The starting design is an 85-residue helical minibinder modelled against a putative Se/S carrier protein-like domain-containing protein from Syntrophomonadaceae.

Target sequence: MDKSLFRTNDYCLFTFGSTSHALKAEAHLKRIGANFITIPTLREISASCGLSIKMYCDNREAYYCSIKENNILVDGVYHVTKRGNKLELQKIEGK

Starting design: GKTVEEIFEEELEKLKKVNPSSAESVMYYFLAVALDYPDEFINMSEEEVEKEVRRIAKIYGVPATKELIEAVISFRRRIKRLKNQ

The two are predicted to dock like this:
Amino acid sequence: MDKSLFRTNDYCLFTFGSTSHALKAEAHLKRIGANFITIPTLREISASCGLSIKMYCDNREAYYCSIKENNILVDGVYHVTKRGNKLELQKIEGK
Amino acid sequence: GKTVEEIFEEELEKLKKVNPSSAESVMYYFLAVALDYPDEFINMSEEEVEKEVRRIAKIYGVPATKELIEAVISFRRRIKRLKNQ
């Protein structure tokens, strides 16, 4: 695990429709040695599951494809930028 | 002084000596809480922290041991002291 990821203010985020899919995604990403952390789902995002996966955006497409190939459903994909107390969310269409 | 991450590492290492890696996911969840929602975290009562640890541990399917609960309570207390300096 890359602990600098905890402090990163420009990142990509997967959200989930259920705890089951969030946990399956976490287990899968751990198994393949992915560089990610699990965080509370941002309050600005309406999602059924309170767990989200945070990663560097350079890895977003590969991790998304790997998760999808393993029949794990991702509810939303976001690019997040934090500037002081301001948070910018851009939902990514098409993964 | 010590950073949030340094305090976290100390609490995690103490916990790992008593309770092996199965609780690590719970601890990292609270690191994320402390960094993303610091004011809310430090203002939690010990009873609220205990309840939240039990909730998160249940999600991960790991036991909410006394040692795990104490580690998160200690982490919160130390973060609060850091903010008051």
């Amino acid at each position: 695990m890359d602990k600098s990821l905890f402090r990163t203010n420009d990142y990509c985020l997967f959200t989930f429709g259920s705890t089951s899919h969030a946990l399956k995604a976490e287990a899968h990403l751990k198994r393949i040695g992915a560089n990610f952390i699990t965080i509370p789902t941002l309050r600005e995002i309406s999602a059924s599951c309170g767990l989200s996966i945070k990663m560097y955006c350079d890895n977003r497409e590969a991790y998304y494809c790997s998760i999808k190939e393993n029949n794990i459903l991702v509810d939303g994909v976001y690019h997040v930028t934090k500037r002081g107390n301001k948070l910018e969310l851009q939902k990514i269409e098409g993964k | 002084g010590k950073t949030v991450e340094e305090i976290f590492e100390e609490e995690l290492e103490k916990l790992k000596k008593v309770n092996p890696s199965s609780a690590e996911s719970v601890m990292y969840y609270f690191l994320a809480v402390a960094l993303d929602y610091p004011d809310e975290f430090i203002n939690m009562s010990e009873e609220e922290v205990e309840k939240e640890v039990r909730r998160i541990a249940k999600i991960y399917g790991v036991p909410a041991t006394k040692e795990l609960i104490e580690a998160v309570i200690s982490f919160r207390r130390r973060i609060k002291r850091l903010k008051n300096q």

The binder's helix 2 lies across the target's hydrophobic Phe6, Ile39, Pro40 and Leu51. Around this core, helix 1 forms salt bridges with target Lys3 and Arg7, helix 3 pairs with target Arg43, and helix 4 rests on target Leu23 and Glu26. All structures and binding effects described here are computed, not measured.

## Mutant 1

The binder's Tyr60, in helix 4, lies against target Leu23 and Glu26 and hydrogen-bonds to the latter. What does aspartate in place of Tyr60 do?

Prediction: The mutant is predicted to bind much more weakly, with no reliable pose. Aspartate probably sacrifices the ring's packing while bringing a negative charge near target Glu26.

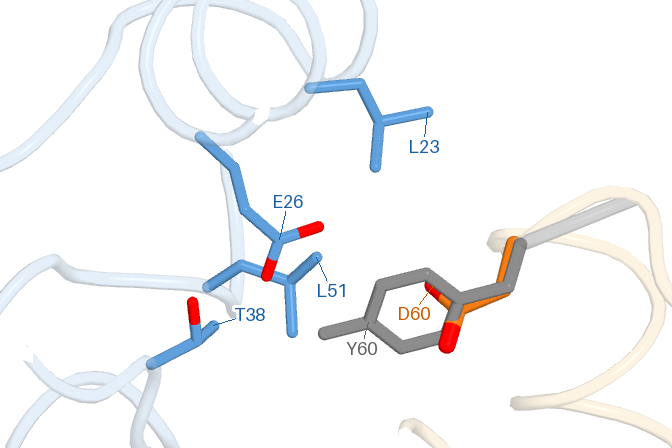
Aspartate (orange) in place of Tyr60 (gray), overlaid on the earlier design's pose, with target Leu23, Glu26 and Leu51 in blue. These views use one predicted model apiece and draw its polar contacts as dashes; some don't hold up in repeat predictions, and the text doesn't count them.

## Mutant 2

In helix 2, the binder's Leu31 rests on target Phe6. How does isoleucine in place of Leu31 fare?

Prediction: Weaker binding is predicted, and the placement is uncertain. Isoleucine is also hydrophobic but branches nearer the backbone, so shape may matter here.

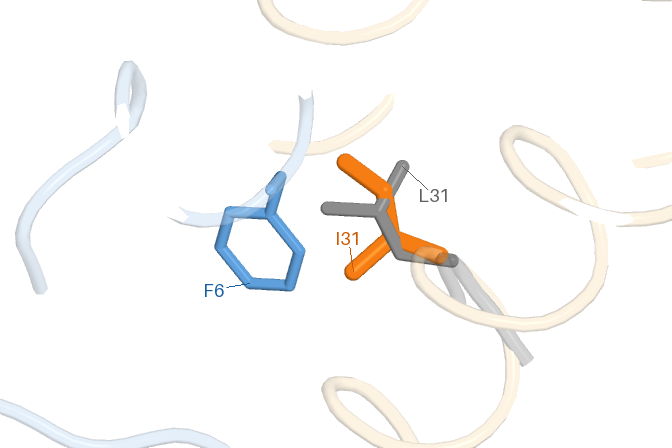
Isoleucine in place of Leu31, beside target Phe6.

## Mutant 3

The binder's Glu40, in helix 3, forms a salt bridge with target Arg43. What follows from leucine in place of Glu40?

Prediction: This design is predicted to bind more weakly. Its pose is unresolved, but leucine cannot form a salt bridge, a likely cause.

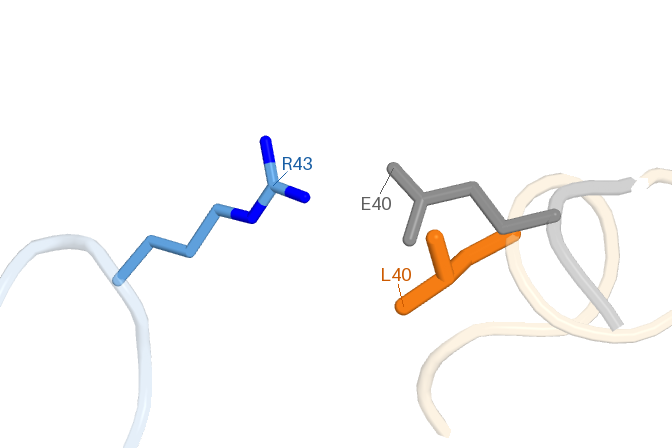
Leucine in place of Glu40, near target Arg43.

## Mutant 4

What happens with lysine in place of Leu31, which touches target Phe6, and methionine in place of Tyr60, which touches target Leu23 and Glu26?

Prediction: Binding is expected to weaken, and no dependable pose emerges. A charge at a hydrophobic contact could be responsible, as could the loss of tyrosine's ring and hydroxyl.

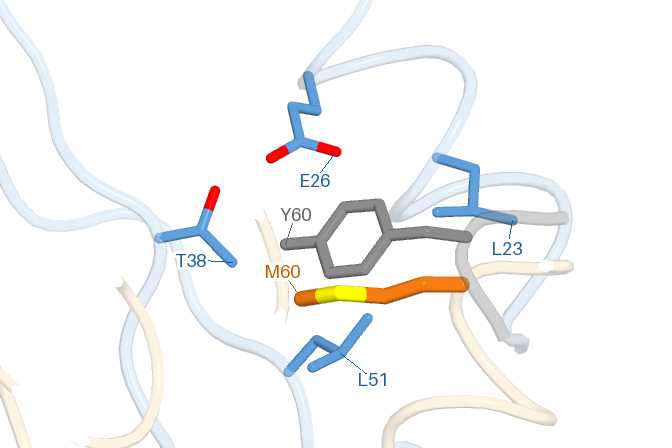
Methionine in place of Tyr60, with target Leu23, Glu26 and Leu51.

## Mutant 5

The binder's Glu9, in helix 1, makes a salt bridge with target Lys3. What is the effect of aspartate in place of Glu9?

Prediction: The mutant is predicted to bind much more tightly and becomes the running best. Aspartate makes the same bridge, so the contacts do not explain the gain. Perhaps the shorter side chain gives up less freedom on pairing.

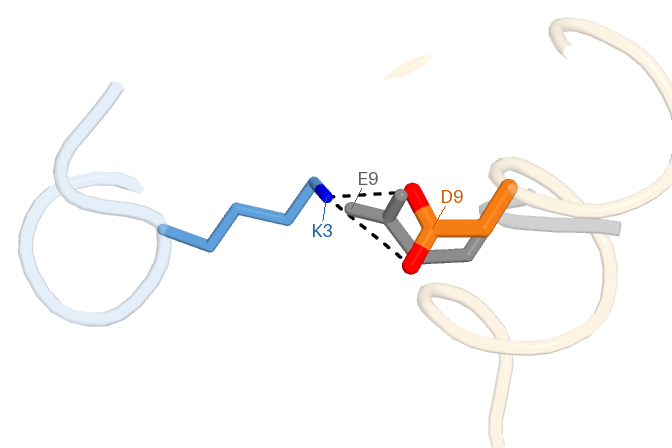
Aspartate in place of Glu9, beside target Lys3.

## Mutant 6

The binder's Phe8, in helix 1, grazes target Lys3, while its Leu31 meets target Phe6. What comes of tyrosine in place of Phe8 with isoleucine in place of Leu31?

Prediction: Computed binding is much weaker than for the running best, with no trustworthy pose. Isoleucine is unfavorable alone in mutant 2 and probably contributes; tyrosine's share is unknown.

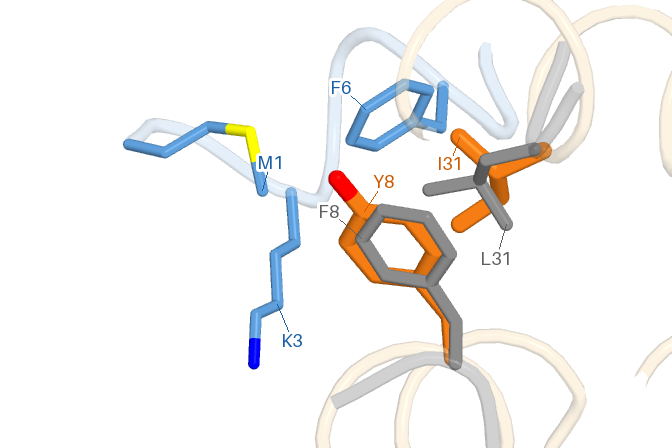
Tyrosine in place of Phe8 and isoleucine in place of Leu31, with target Met1, Lys3 and Phe6.

## Mutant 7

The binder's Leu31 and Ala32 both touch target Phe6, and Ala32 also meets target Ile39. How does phenylalanine in place of Leu31 fare alongside tryptophan in place of Ala32?

Prediction: This combination is predicted to bind much more weakly and cannot be placed with confidence. Two large rings may overcrowd a snug patch, though neither can be blamed individually.

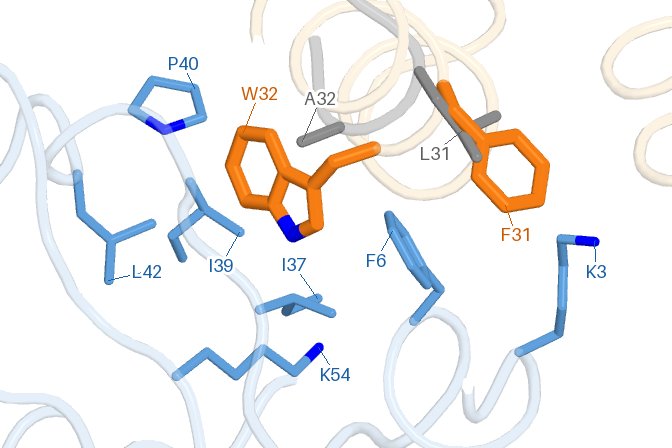
Phenylalanine in place of Leu31 and tryptophan in place of Ala32, with target Phe6, Ile39 and Pro40.

## Mutant 8

In helix 2, the binder's Tyr29 sits against target Pro40 and Leu51. What does tryptophan in place of Tyr29 do?

Prediction: Tighter binding is predicted, so Trp29 joins Asp9 in the running best. It keeps both contacts and reaches target Ile39, while binder Ile59 gains contact with target Leu51. The broader ring probably covers this hydrophobic surface more fully.

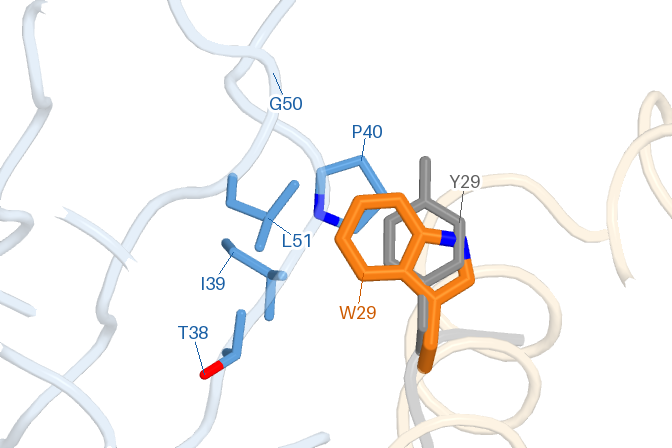
Tryptophan in place of Tyr29, with target Ile39, Pro40 and Leu51.

## Mutant 9

The binder's Glu13, in helix 1, has no lasting contact with the target. What about aspartate in place of Glu13?

Prediction: Modelled binding is essentially unchanged, and the mutation is not kept. Aspartate finds no steady partner either, which likely explains the result.

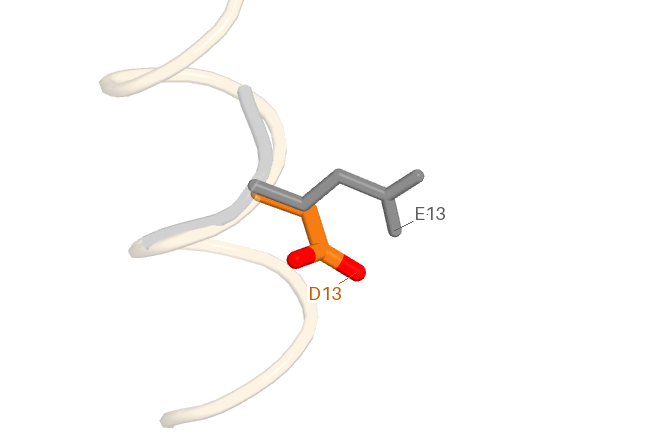
Aspartate in place of Glu13, with no target residue close enough to show.

## Mutant 10

The binder's Asp9 and Glu40 pair with target Lys3 and Arg43, respectively. What happens with glutamate in place of Asp9 and tryptophan in place of Glu40?

Prediction: The mutant is predicted to bind much more weakly. Glu9 keeps its bridge, but Trp40 only brushes target Arg43. Binder Tyr37 gains contacts with target Pro40 and Leu42, while binder Phe8 leaves target Lys3. Undoing a favorable mutation and losing a salt bridge may both contribute.

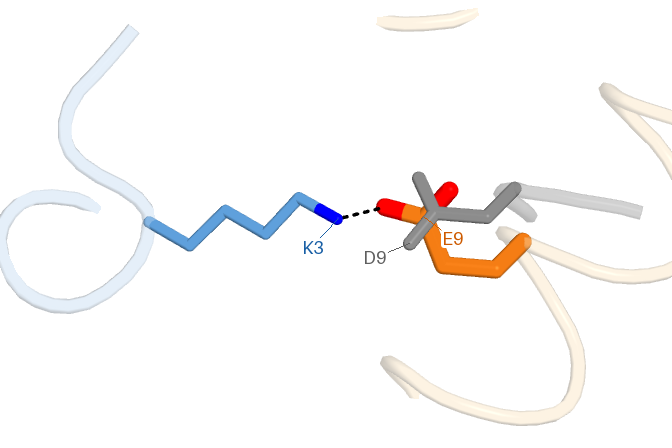
Glutamate in place of Asp9, beside target Lys3.

## Mutant 11

How does alanine in place of Leu31, the binder residue nestled against target Phe6, affect binding?

Prediction: Much weaker binding is expected, and the pose is uncertain. A lone methyl group is probably too short to replace leucine against the ring.

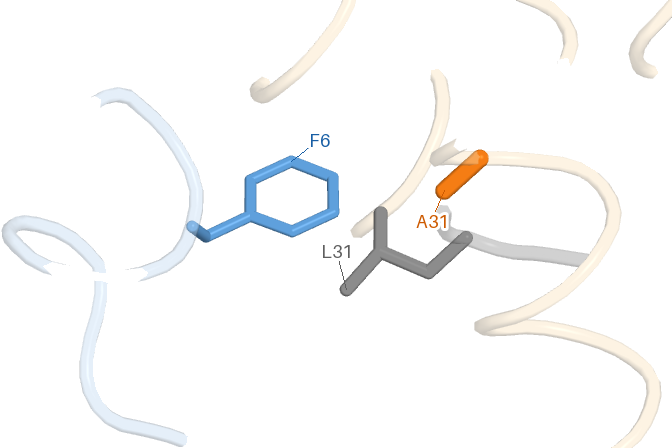
Alanine in place of Leu31, near target Phe6.

## Mutant 12

At the same contact with target Phe6, what does arginine in place of Leu31 do?

Prediction: The design is predicted to bind much more weakly, without a settled pose. Arginine has ample length, but its charge likely suits this hydrophobic spot poorly.

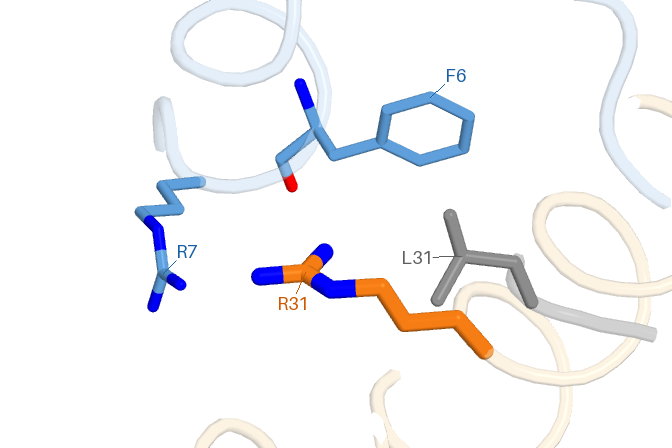
Arginine in place of Leu31, with target Phe6 and Arg7.

## Mutant 13

The binder's Glu40 bridges to target Arg43. What does tryptophan in place of Glu40 do on its own?

Prediction: Predicted binding is much weaker. Trp40 makes no steady target contact, although binder Tyr37 now meets target Pro40. Together with the leucine result, this suggests that the charge pair matters more than hydrophobic bulk.

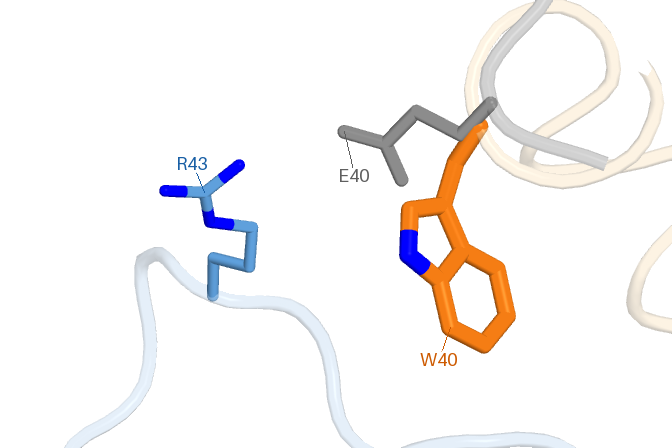
Tryptophan in place of Glu40, with target Arg43.

## Mutant 14

In helix 2, the binder's Asp36 forms a salt bridge with target Lys82. What follows from serine in place of Asp36?

Prediction: The mutant is predicted to bind about as tightly as the running best, which stands. Serine only skims target Lys82, suggesting that this bridge adds little.

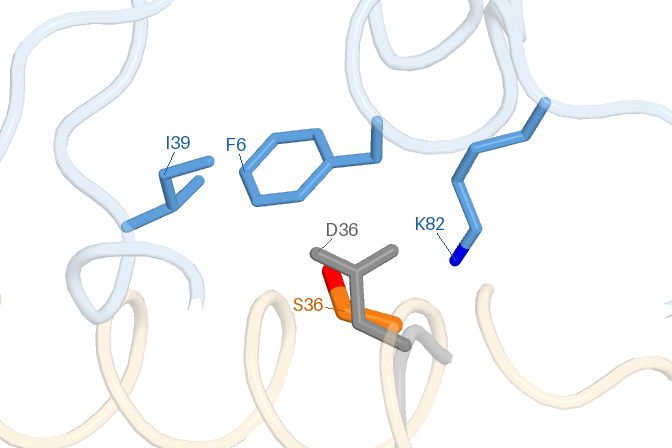
Serine in place of Asp36, with target Phe6, Ile39 and Lys82.

## Mutant 15

The binder's Asp9 pairs with target Lys3. How does tyrosine in place of Asp9 fare?

Prediction: Binding is predicted to weaken. Tyrosine lies against target Lys3, but the salt bridge is gone, as is binder Phe8's packing on that lysine. A neutral ring seems a poor substitute for a complementary charge.

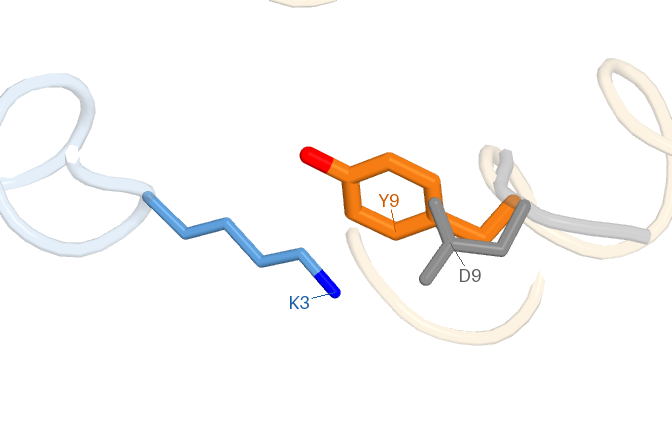
Tyrosine in place of Asp9, beside target Lys3.

## Mutant 16

The binder's Glu6, in helix 1, has no steady target partner; its Val33, in helix 2, touches target Pro40. What comes of aspartate in place of Glu6 with tyrosine in place of Val33?

Prediction: This mutant is predicted to bind more tightly, and both mutations enter the running best. Asp6 remains unengaged, while Tyr33 rests on target Pro40. Binder Tyr37 gains a hydrogen bond to the backbone of target Arg43, and binder Tyr60 reaches target Leu51, though binder Trp29 loses target Ile39 and Leu51. Aromatic rings pack well on proline, a plausible explanation, but neither mutation is tested alone.

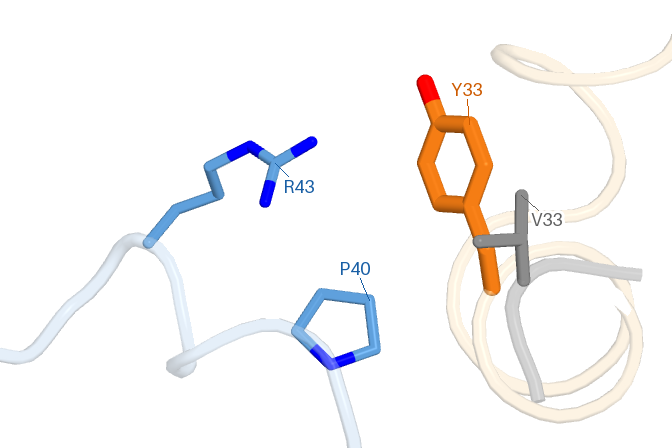
Tyrosine in place of Val33, with target Pro40 and Arg43.

## Mutant 17

In helix 2, the binder's Tyr28 covers target Met1 and Phe6, and its Leu31 also touches that phenylalanine. What happens with serine in place of Tyr28 and phenylalanine in place of Leu31?

Prediction: Weaker binding is expected. Ser28 scarcely reaches either partner, Phe31 contacts target Lys3 and Phe6, and binder Phe8 picks up target Met1. The new packing may not repay the lost tyrosine ring, although the two mutations' effects cannot be separated.

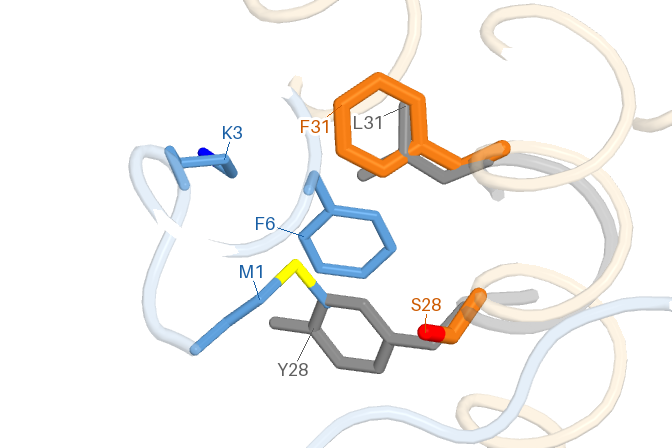
Serine in place of Tyr28 and phenylalanine in place of Leu31, with target Met1, Lys3 and Phe6.

## Mutant 18

The binder's Lys16, in helix 1, lacks a regular target contact; its Tyr60 touches target Leu23 and Leu51 and both touches and hydrogen-bonds to target Glu26. What about glutamate in place of Lys16 with arginine in place of Tyr60?

Prediction: The design is predicted to bind more weakly. Glu16 finds no steady partner, and Arg60 forms a salt bridge with target Glu26 but loses tyrosine's packing. Binder Trp29 regains target Ile39 and Leu51, while binder Ser25 loses its hydrogen bond to target Lys30. The missing ring is a likely cause, consistent with the other Tyr60 replacements, but Glu16 may contribute.

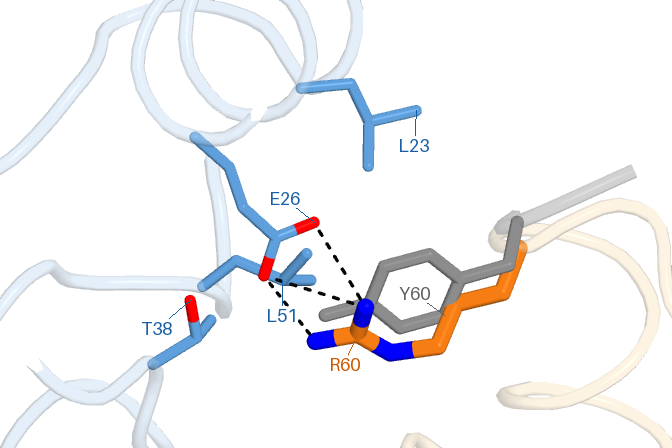
Arginine in place of Tyr60, with target Leu23, Glu26 and Leu51.

## Mutant 19

The binder's Asp36 pairs with target Lys82, while its Ile56, in helix 4, has no persistent target contact. What follows from leucine in place of Asp36 and glutamine in place of Ile56?

Prediction: Computed binding stays about the same, and neither mutation is kept. Leu36 settles against target Pro40 and Leu42, Gln56 grazes target Leu51, and binder Tyr60 loses that leucine. New hydrophobic packing may offset the lost contacts.

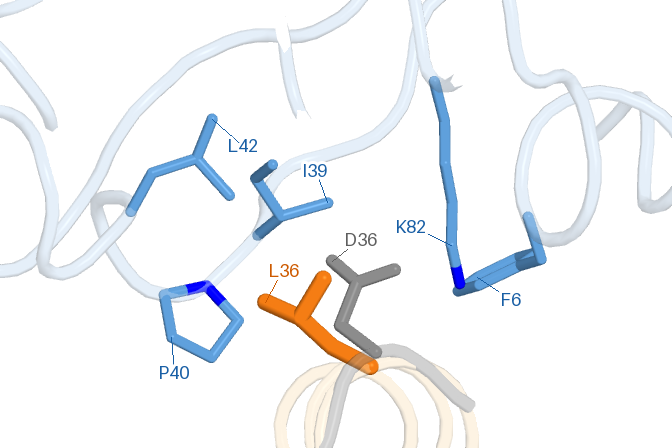
Leucine in place of Asp36, with target Pro40, Leu42 and Lys82.

## The final design

The overall best is mutant 16, predicted to bind much more tightly than the starting design. It carries aspartate in place of both Glu6 and Glu9, tryptophan in place of Tyr29 and tyrosine in place of Val33, and its interface is modelled with confidence.

Final sequence: GKTVEDIFDEELEKLKKVNPSSAESVMYWFLAYALDYPDEFINMSEEEVEKEVRRIAKIYGVPATKELIEAVISFRRRIKRLKNQ

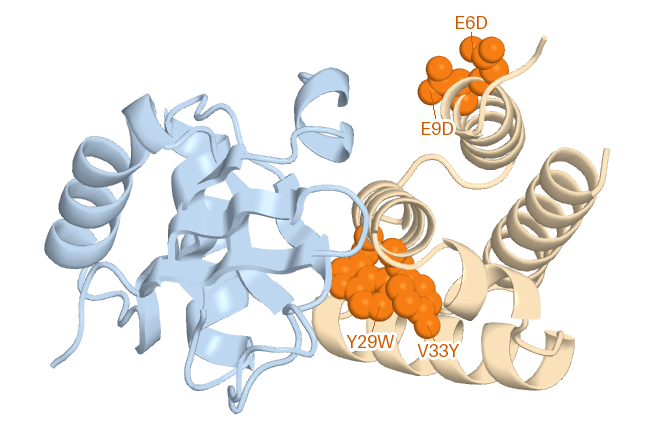
The final complex, with the target pale blue, the binder pale orange and side chains that differ from the start as orange spheres.

## What this target wants

The predictions favor a hydrophobic face on binder helix 2, with Tyr28, Leu31, Ala32 and Leu35 around target Phe6. Over target Pro40 they favor large aromatics: tryptophan at binder position 29 and possibly tyrosine at 33. In helix 4, tyrosine at 60 supplies both packing and a hydrogen bond.

Around this core, they favor acidic binder residues: aspartate at 9 for target Lys3 and glutamate at 40 for target Arg43. The salt bridge at binder position 36 appears dispensable.

They argue against replacing the binder's Leu31, or trading its acids at 9 and 40 for bulky neutral groups. Removing the ring at 60 is also disfavored, as are shrinking 28 and enlarging 32, though those last two warnings rest only on double mutants.